Engineer: What surface does this nanobody cover on its target, an OmdA domain containing protein from Actinomycetes?

Target: MLSGVEVLVADRAGWRGWLAQHHATEPAAWVILTKKGGTVTALSYEDAVLEALCFGWIDGQGRGRDAETTFIRFTPRGPKSKWSMSNVRRVALLEDEGLMTDAGRAVIEAAQADGRWDAAIAAD

Starting nanobody: QVQLVESGGGLVQAGDSLRLSCAASGRTSSIYMMAWFRQAPGKEREFVAAITRIGGSTYYADSVRGRFTISKDNAKNTVNLRMNSLKSEDTAIYYCAASRIEIVGPGIKDRFYDYWGQGTQVTVSS

Computed backbone of the complex, before any changes:
């Protein structure tokens, strides 16, 4: 099975805090999210993706957890990780809000240098 | 399968210090969170302190912050709770708990802890 610590945070700020502390050293996280109508966490999928982008991480495989919750796996972006136009747009918003970190910028710069960023824009 | 065994409870005077230990055995590589809860007579079990496996982040209930210190010895699979400046309100059965989930923030809800010890009594006389 795919590796990664299972993580429960109360909200977006909790997820950002986890990433700030662990993004450079952990290989993956299985983040617990609430199914529609649930109250286990206030962290939304969109906010989880936004904070992951700030630290150079990406969402991946989902997995059911129980009747109220699901997992989404987050990992550091690899050197071959593709970019989507959706994530290009999210990065612009994050920069405007002052949320992007140097770790996130480093993976963006790598994607710009090797053409993956422009490929995401061209495919839109 | 994880077993948790608490030790170090006893009868002490208000103002004293006491150290609780929790030894974990079994499949401990799956544990990402260790915590102490306590239950006083007639009250619900309440969160006391927790420590994460990765990074060693610590969390405390407001009632014990500044007086209690949680620490972990990864080599021994042991979590300790150093309790200073004990008060009669600290009288309770103290439970060690462990979770396969890393919980960021105070581990308030006991339903997210998978494994529990049988508890150790701490009695603080005035």

Analyst: Mainly the target strand from V5 to V9, a helix bearing W18 and Q21, and nearby loops. Numbering is sequential along each chain, with no antibody scheme. The structures and all effects on binding are computed judgments of a modelled interface, not measurements.

In the binder's CDR3, E102 and V104 pair with that strand through backbone hydrogen bonds. Binder I101 rests on target E6, V7 and I32, F112 covers target L8 and V40, and R111 forms a salt bridge with target E68. From the other binding loops, Y32 meets target V5, I54 meets target E26, and S57 hydrogen-bonds to target Q21.

Engineer: What happens if the binder takes G to A at position 55 and F to W at 112?

Analyst: That is a predicted loss. G55 grazed target Q21 and H22, while F112 covered a hydrophobic patch. The variant has no reliable pose, so neither mutation can be singled out. The starting design remains the baseline.

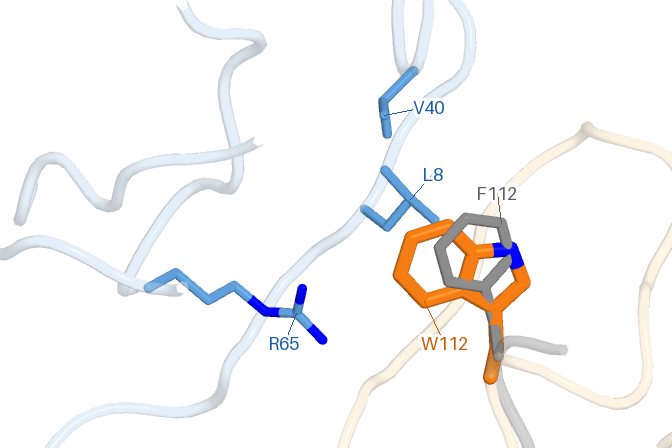
F to W at 112 near target L8, V40 and R65, with the old side chain gray, the new one orange and target residues blue. Here and below, any dashes link polar atoms that lie close in one sampled model; a bond that most other predictions lack is treated as absent in the text.

Engineer: And F to L at position 112 alone?

Analyst: It is computed to be strongly unfavorable, and the binder cannot be placed with confidence. Leucine is still hydrophobic, so target L8 and V40 may need the broader face of an aromatic ring.

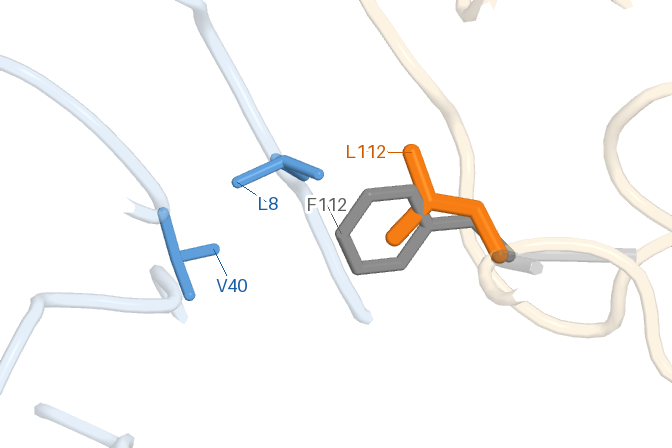
F to L at 112 beside target L8 and V40.

Engineer: What about I to R at position 54 with G to L at 107?

Analyst: A predicted gain, and both enter the baseline. R54 keeps the packing against target E26 and adds a salt bridge to it. L107 reaches target L8, where glycine had no stable contact. Binder V104 gains a backbone hydrogen bond to target A10 but leaves target W18, and binder S57 loses its bond to target Q21. Charge pairing and added nonpolar contact could both contribute.

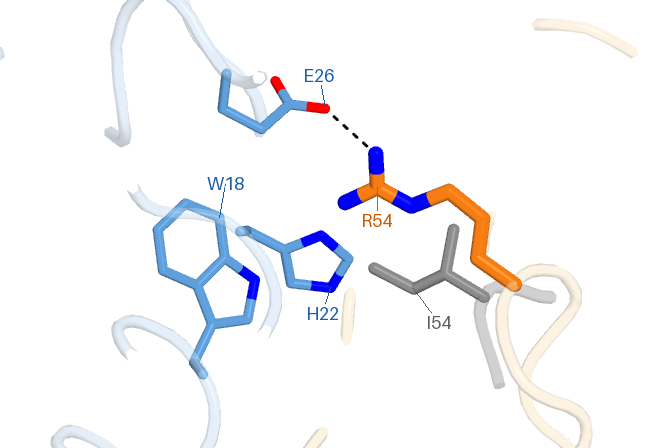
I to R at 54 near target W18, H22 and E26, with the old binder laid onto the new pose.

Engineer: How about R to L at position 54 and L to S at 107?

Analyst: The predicted loss is large, with no dependable pose. Leucine cannot pair with the charge of target E26, and serine offers target L8 little nonpolar surface, so either could be responsible.

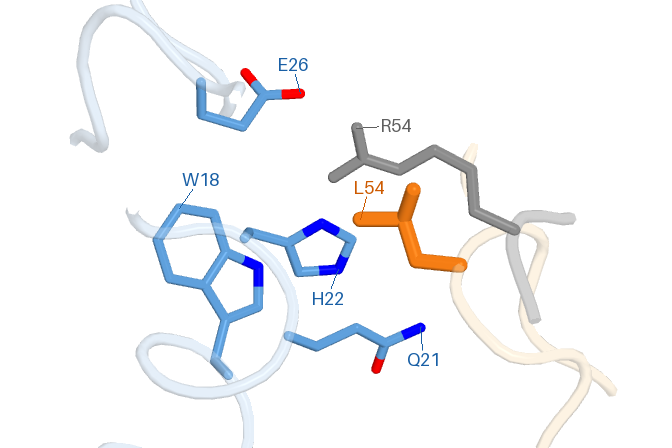
R to L at 54 near target W18, Q21, H22 and E26, superimposed on the earlier pose.

Engineer: What does G to A at position 55 do by itself?

Analyst: It is computed to be unfavorable, so glycine stays. Both residues only brush target Q21, leaving the result unexplained by contacts. Perhaps the loop needs glycine's backbone freedom.

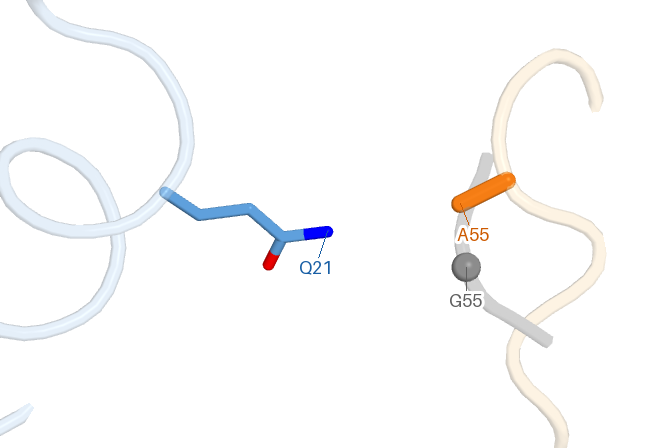
G to A at 55 beside target Q21.

Engineer: And Y to Q at position 32 with I to V at 101?

Analyst: A large predicted loss, with the binding pose unresolved. Y32 lay against target V5, and the baseline's I101 touches target E6, V7, L8 and I32. Valine is one carbon smaller and may underfill that spot, though removing the tyrosine ring could also matter.

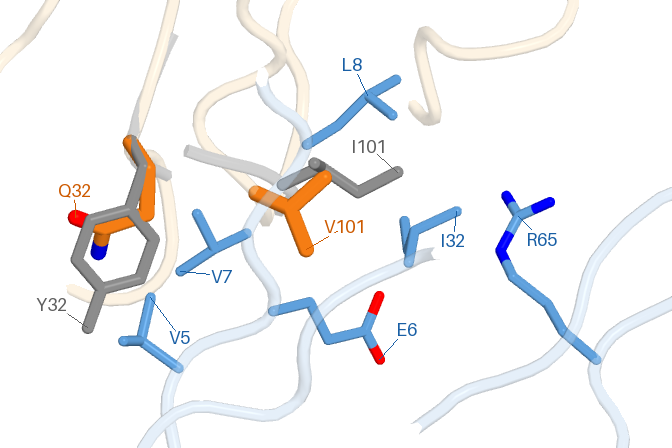
I to V at 101 and Y to Q at 32 near target V5 to L8 and I32, superimposed on the earlier pose.

Engineer: What about I to W at position 108?

Analyst: That is computed to be strongly unfavorable, and the baseline stands. Neither side chain at this CDR3 position touches the target consistently, so the contacts offer no explanation.

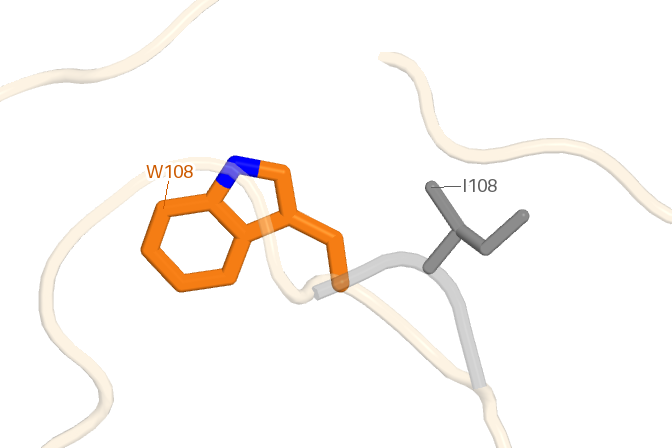
I to W at 108, with no target residue close enough to draw.

Engineer: And I to M at position 103?

Analyst: This gives a predicted gain, and M103 joins the baseline. It sits between the binder's two strand-pairing residues and, like isoleucine, only skims target L8. An unbranched, flexible side chain may fit there more easily, but the contacts show no difference.

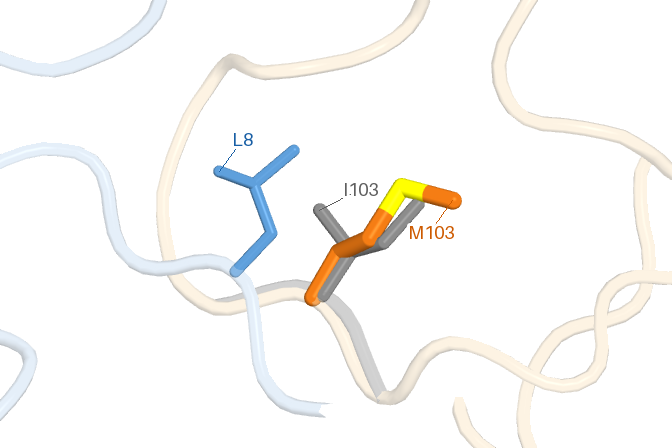
I to M at 103 beside target L8.

Engineer: How does R to I at position 54 fare with I to A at 101?

Analyst: The pair brings a large predicted loss and no trustworthy pose. It removes both the charge facing target E26 and most of the side chain lying between the target strand and target I32. Their separate costs are unknown.

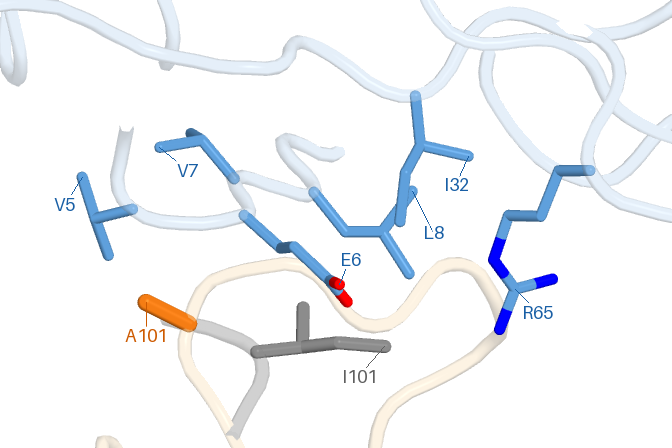
I to A at 101 near target V5 to L8 and I32, superimposed on the earlier pose.

Engineer: What about M to N at position 103 and L to W at 107?

Analyst: Together they are computed to be strongly unfavorable. In this baseline L107 spans target L8, V9 and A10, whereas tryptophan reaches only L8, suggesting that its rigid ring fits poorly. N103 grazes target L8 as methionine did, although its polarity may also carry a cost.

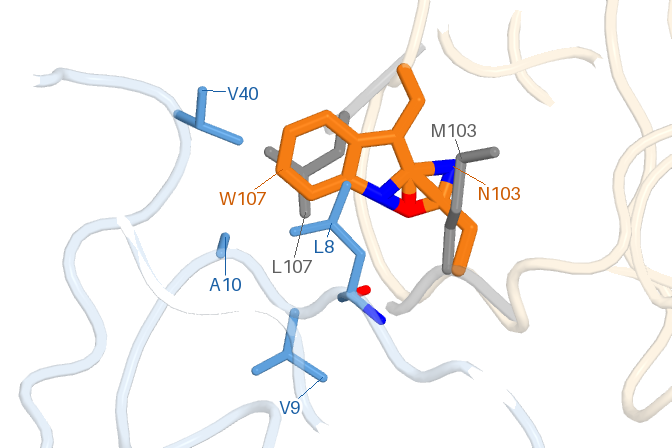
L to W at 107 and M to N at 103 near target L8, V9, A10 and V40.

Engineer: And Y to D at position 32 with I to M at 101?

Analyst: The predicted loss is large, and the binder's placement becomes uncertain. Aspartate would put a charge beside nonpolar target V5, while methionine may not match isoleucine's branched shape against the target strand. Both explanations are plausible.

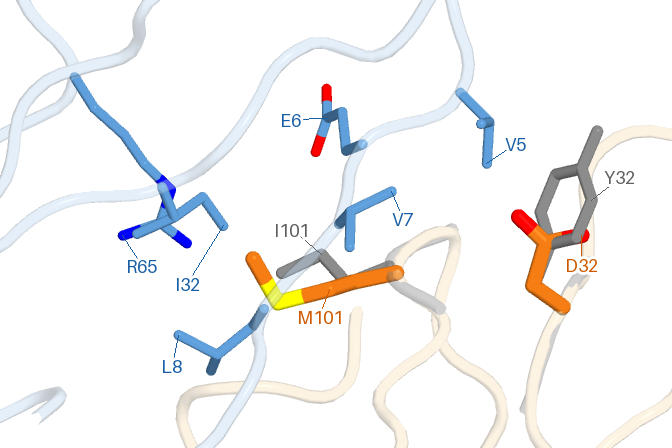
I to M at 101 and Y to D at 32 near target V5 to L8 and I32, superimposed on the earlier pose.

Engineer: What does R to K at position 54 do?

Analyst: It produces a predicted loss. Lysine keeps the salt bridge to target E26, but binder L107 loses contact with target V9. Positive charge alone seems insufficient, and arginine's reach or flat guanidinium group may help position the binder.

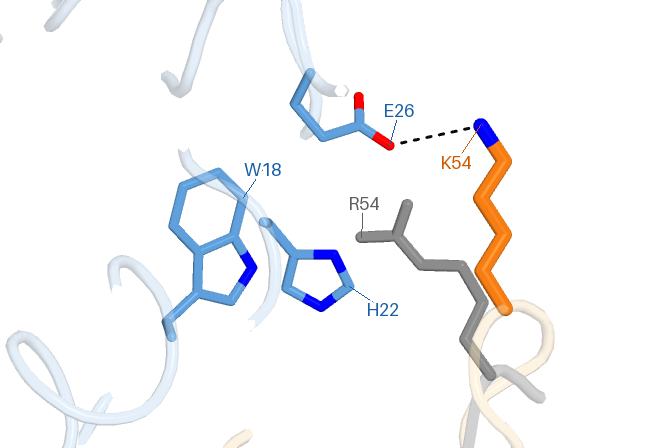
R to K at 54 near target W18, H22 and E26.

Engineer: And L to R at position 107?

Analyst: That is computed to be strongly unfavorable, with no reliable pose. Leucine covered target L8, V9 and A10, all nonpolar residues that probably offer little compensation for stripping water from a charged group.

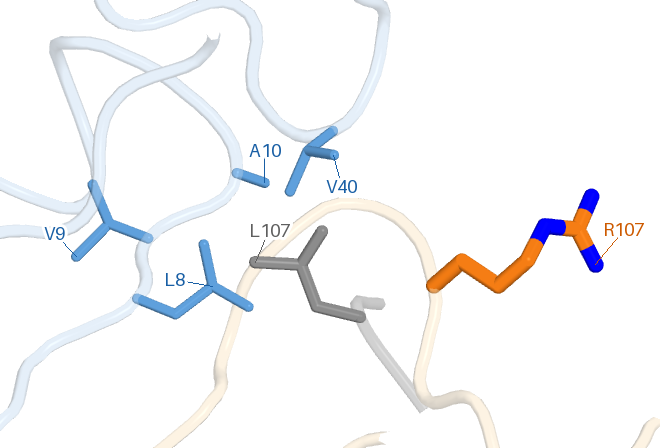
L to R at 107 near target L8, V9, A10 and V40, superimposed on the earlier pose.

Engineer: How about S to N at position 57 with F to W at 112?

Analyst: The pair is computed to be favorable, and both are carried forward. Asparagine hydrogen-bonds to target Q21, which the shorter serine no longer held. W112 keeps an aromatic face on target L8 and V40, and binder E102 gains packing against target W18. W112 also appeared in a losing variant, with A55 on another baseline, so its own contribution is uncertain.

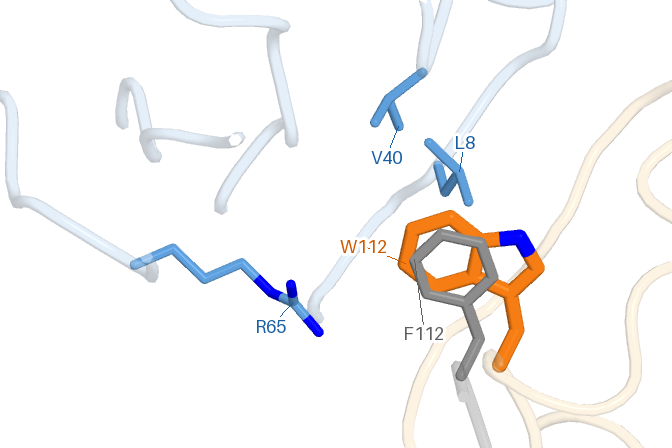
F to W at 112 near target L8, V40 and R65.

Engineer: What about M to I at position 103 and I to W at 108?

Analyst: A predicted loss, so neither is kept. M103 now sits against target L8, whereas isoleucine hardly reaches it, and binder V104 loses contact with target W18. Position 108 stays off the target. Each mutation runs against an earlier single comparison, so both may contribute.

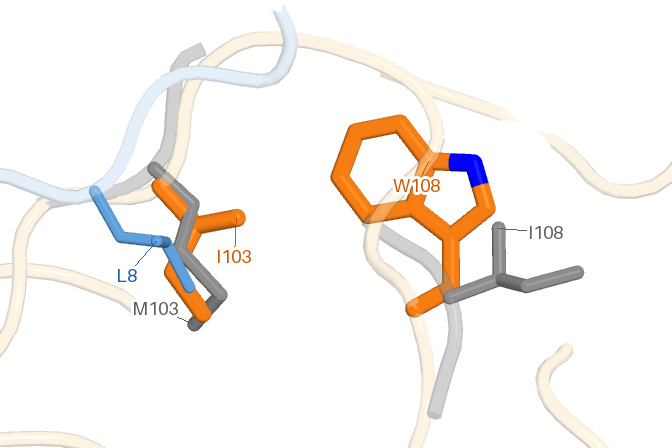
M to I at 103 and I to W at 108, with target L8.

Engineer: And Y to N at position 32 with I to W at 108?

Analyst: This variant is a predicted gain and becomes the baseline. N32 keeps tyrosine's contact with target V5, and binder R54 now touches V5 too, while binder E102 and V104 lose their packing on target W18. W108 still has no lasting contact. The smaller residue at 32 might let the loops settle differently, but glutamine and aspartate there, each paired with a mutation at 101, lost heavily. With W108 also present in two losing variants, the cause stays unclear.

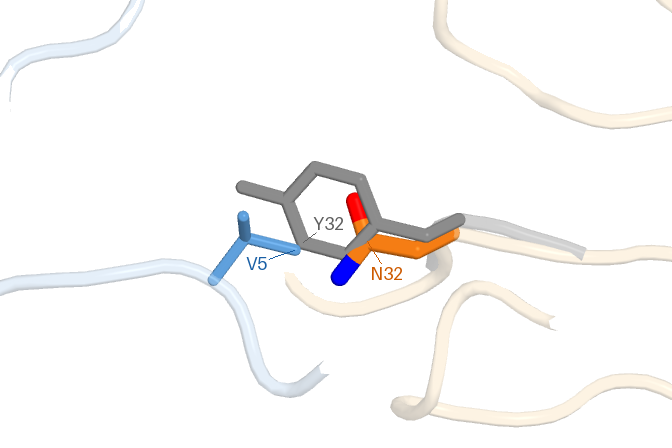
Y to N at 32 beside target V5.

Engineer: What about N to F at position 57 with I to S at 101?

Analyst: That brings a large predicted loss and no dependable pose, so the baseline is unchanged. Phenylalanine's side chain cannot replace the hydrogen bond from N57 to target Q21. Serine, small and polar, would give up much of the packing that I101 makes against target E6, L8 and I32. Either mutation, or both, could account for the result.

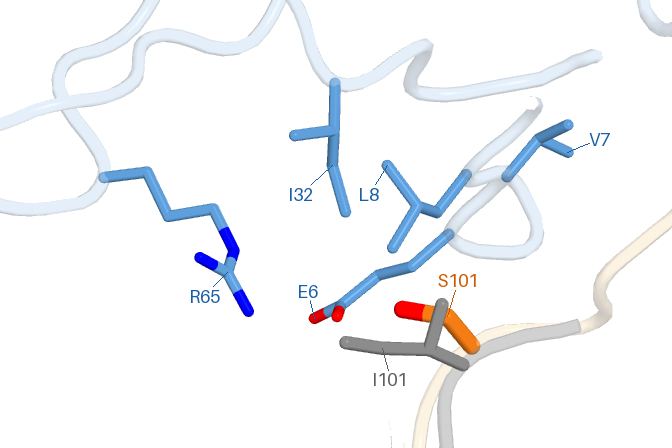
I to S at 101 near target E6, V7, L8, I32 and R65.

Engineer: Which design comes out best overall?

Analyst: The current baseline, with a large predicted gain over the start and a confidently modelled interface. It carries N32, R54, N57, M103, L107, W108 and W112.

Final nanobody: QVQLVESGGGLVQAGDSLRLSCAASGRTSSINMMAWFRQAPGKEREFVAAITRRGGNTYYADSVRGRFTISKDNAKNTVNLRMNSLKSEDTAIYYCAASRIEMVGPLWKDRWYDYWGQGTQVTVSS

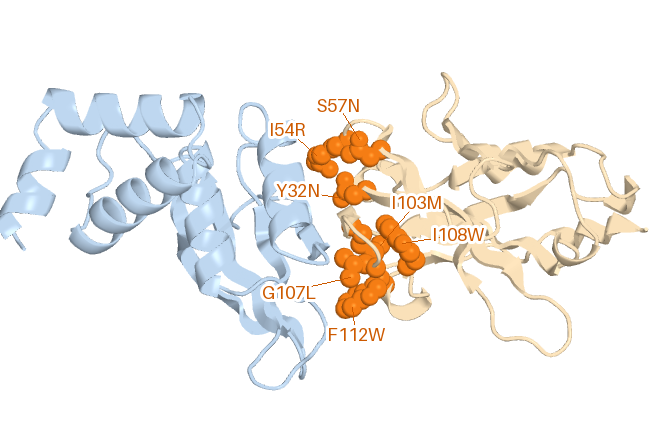
The final complex, with the target pale blue, the binder pale orange and side chains that differ from the start as orange spheres.

Engineer: So what does this target want from a binder?

Analyst: The predictions favor a CDR3 whose backbone at 102 and 104 pairs with target E6, L8 and A10. Around target L8 they favor hydrophobic binder side chains: methionine at 103, leucine at 107 and an aromatic ring at 112. Isoleucine at 101 looks worth keeping, since every replacement came with a large predicted loss, though always beside another mutation.

Around that core, they favor arginine at 54 facing target E26 and glycine at 55. The best design also has N57 bonding to target Q21, N32 on target V5, and the unvaried R111 pairing with target E68.

They argue against arginine at 107, and less directly serine or tryptophan there, as well as leucine at 112 and even lysine at 54. Tryptophan at 108 calls for caution, as it accompanies a predicted gain only alongside N32.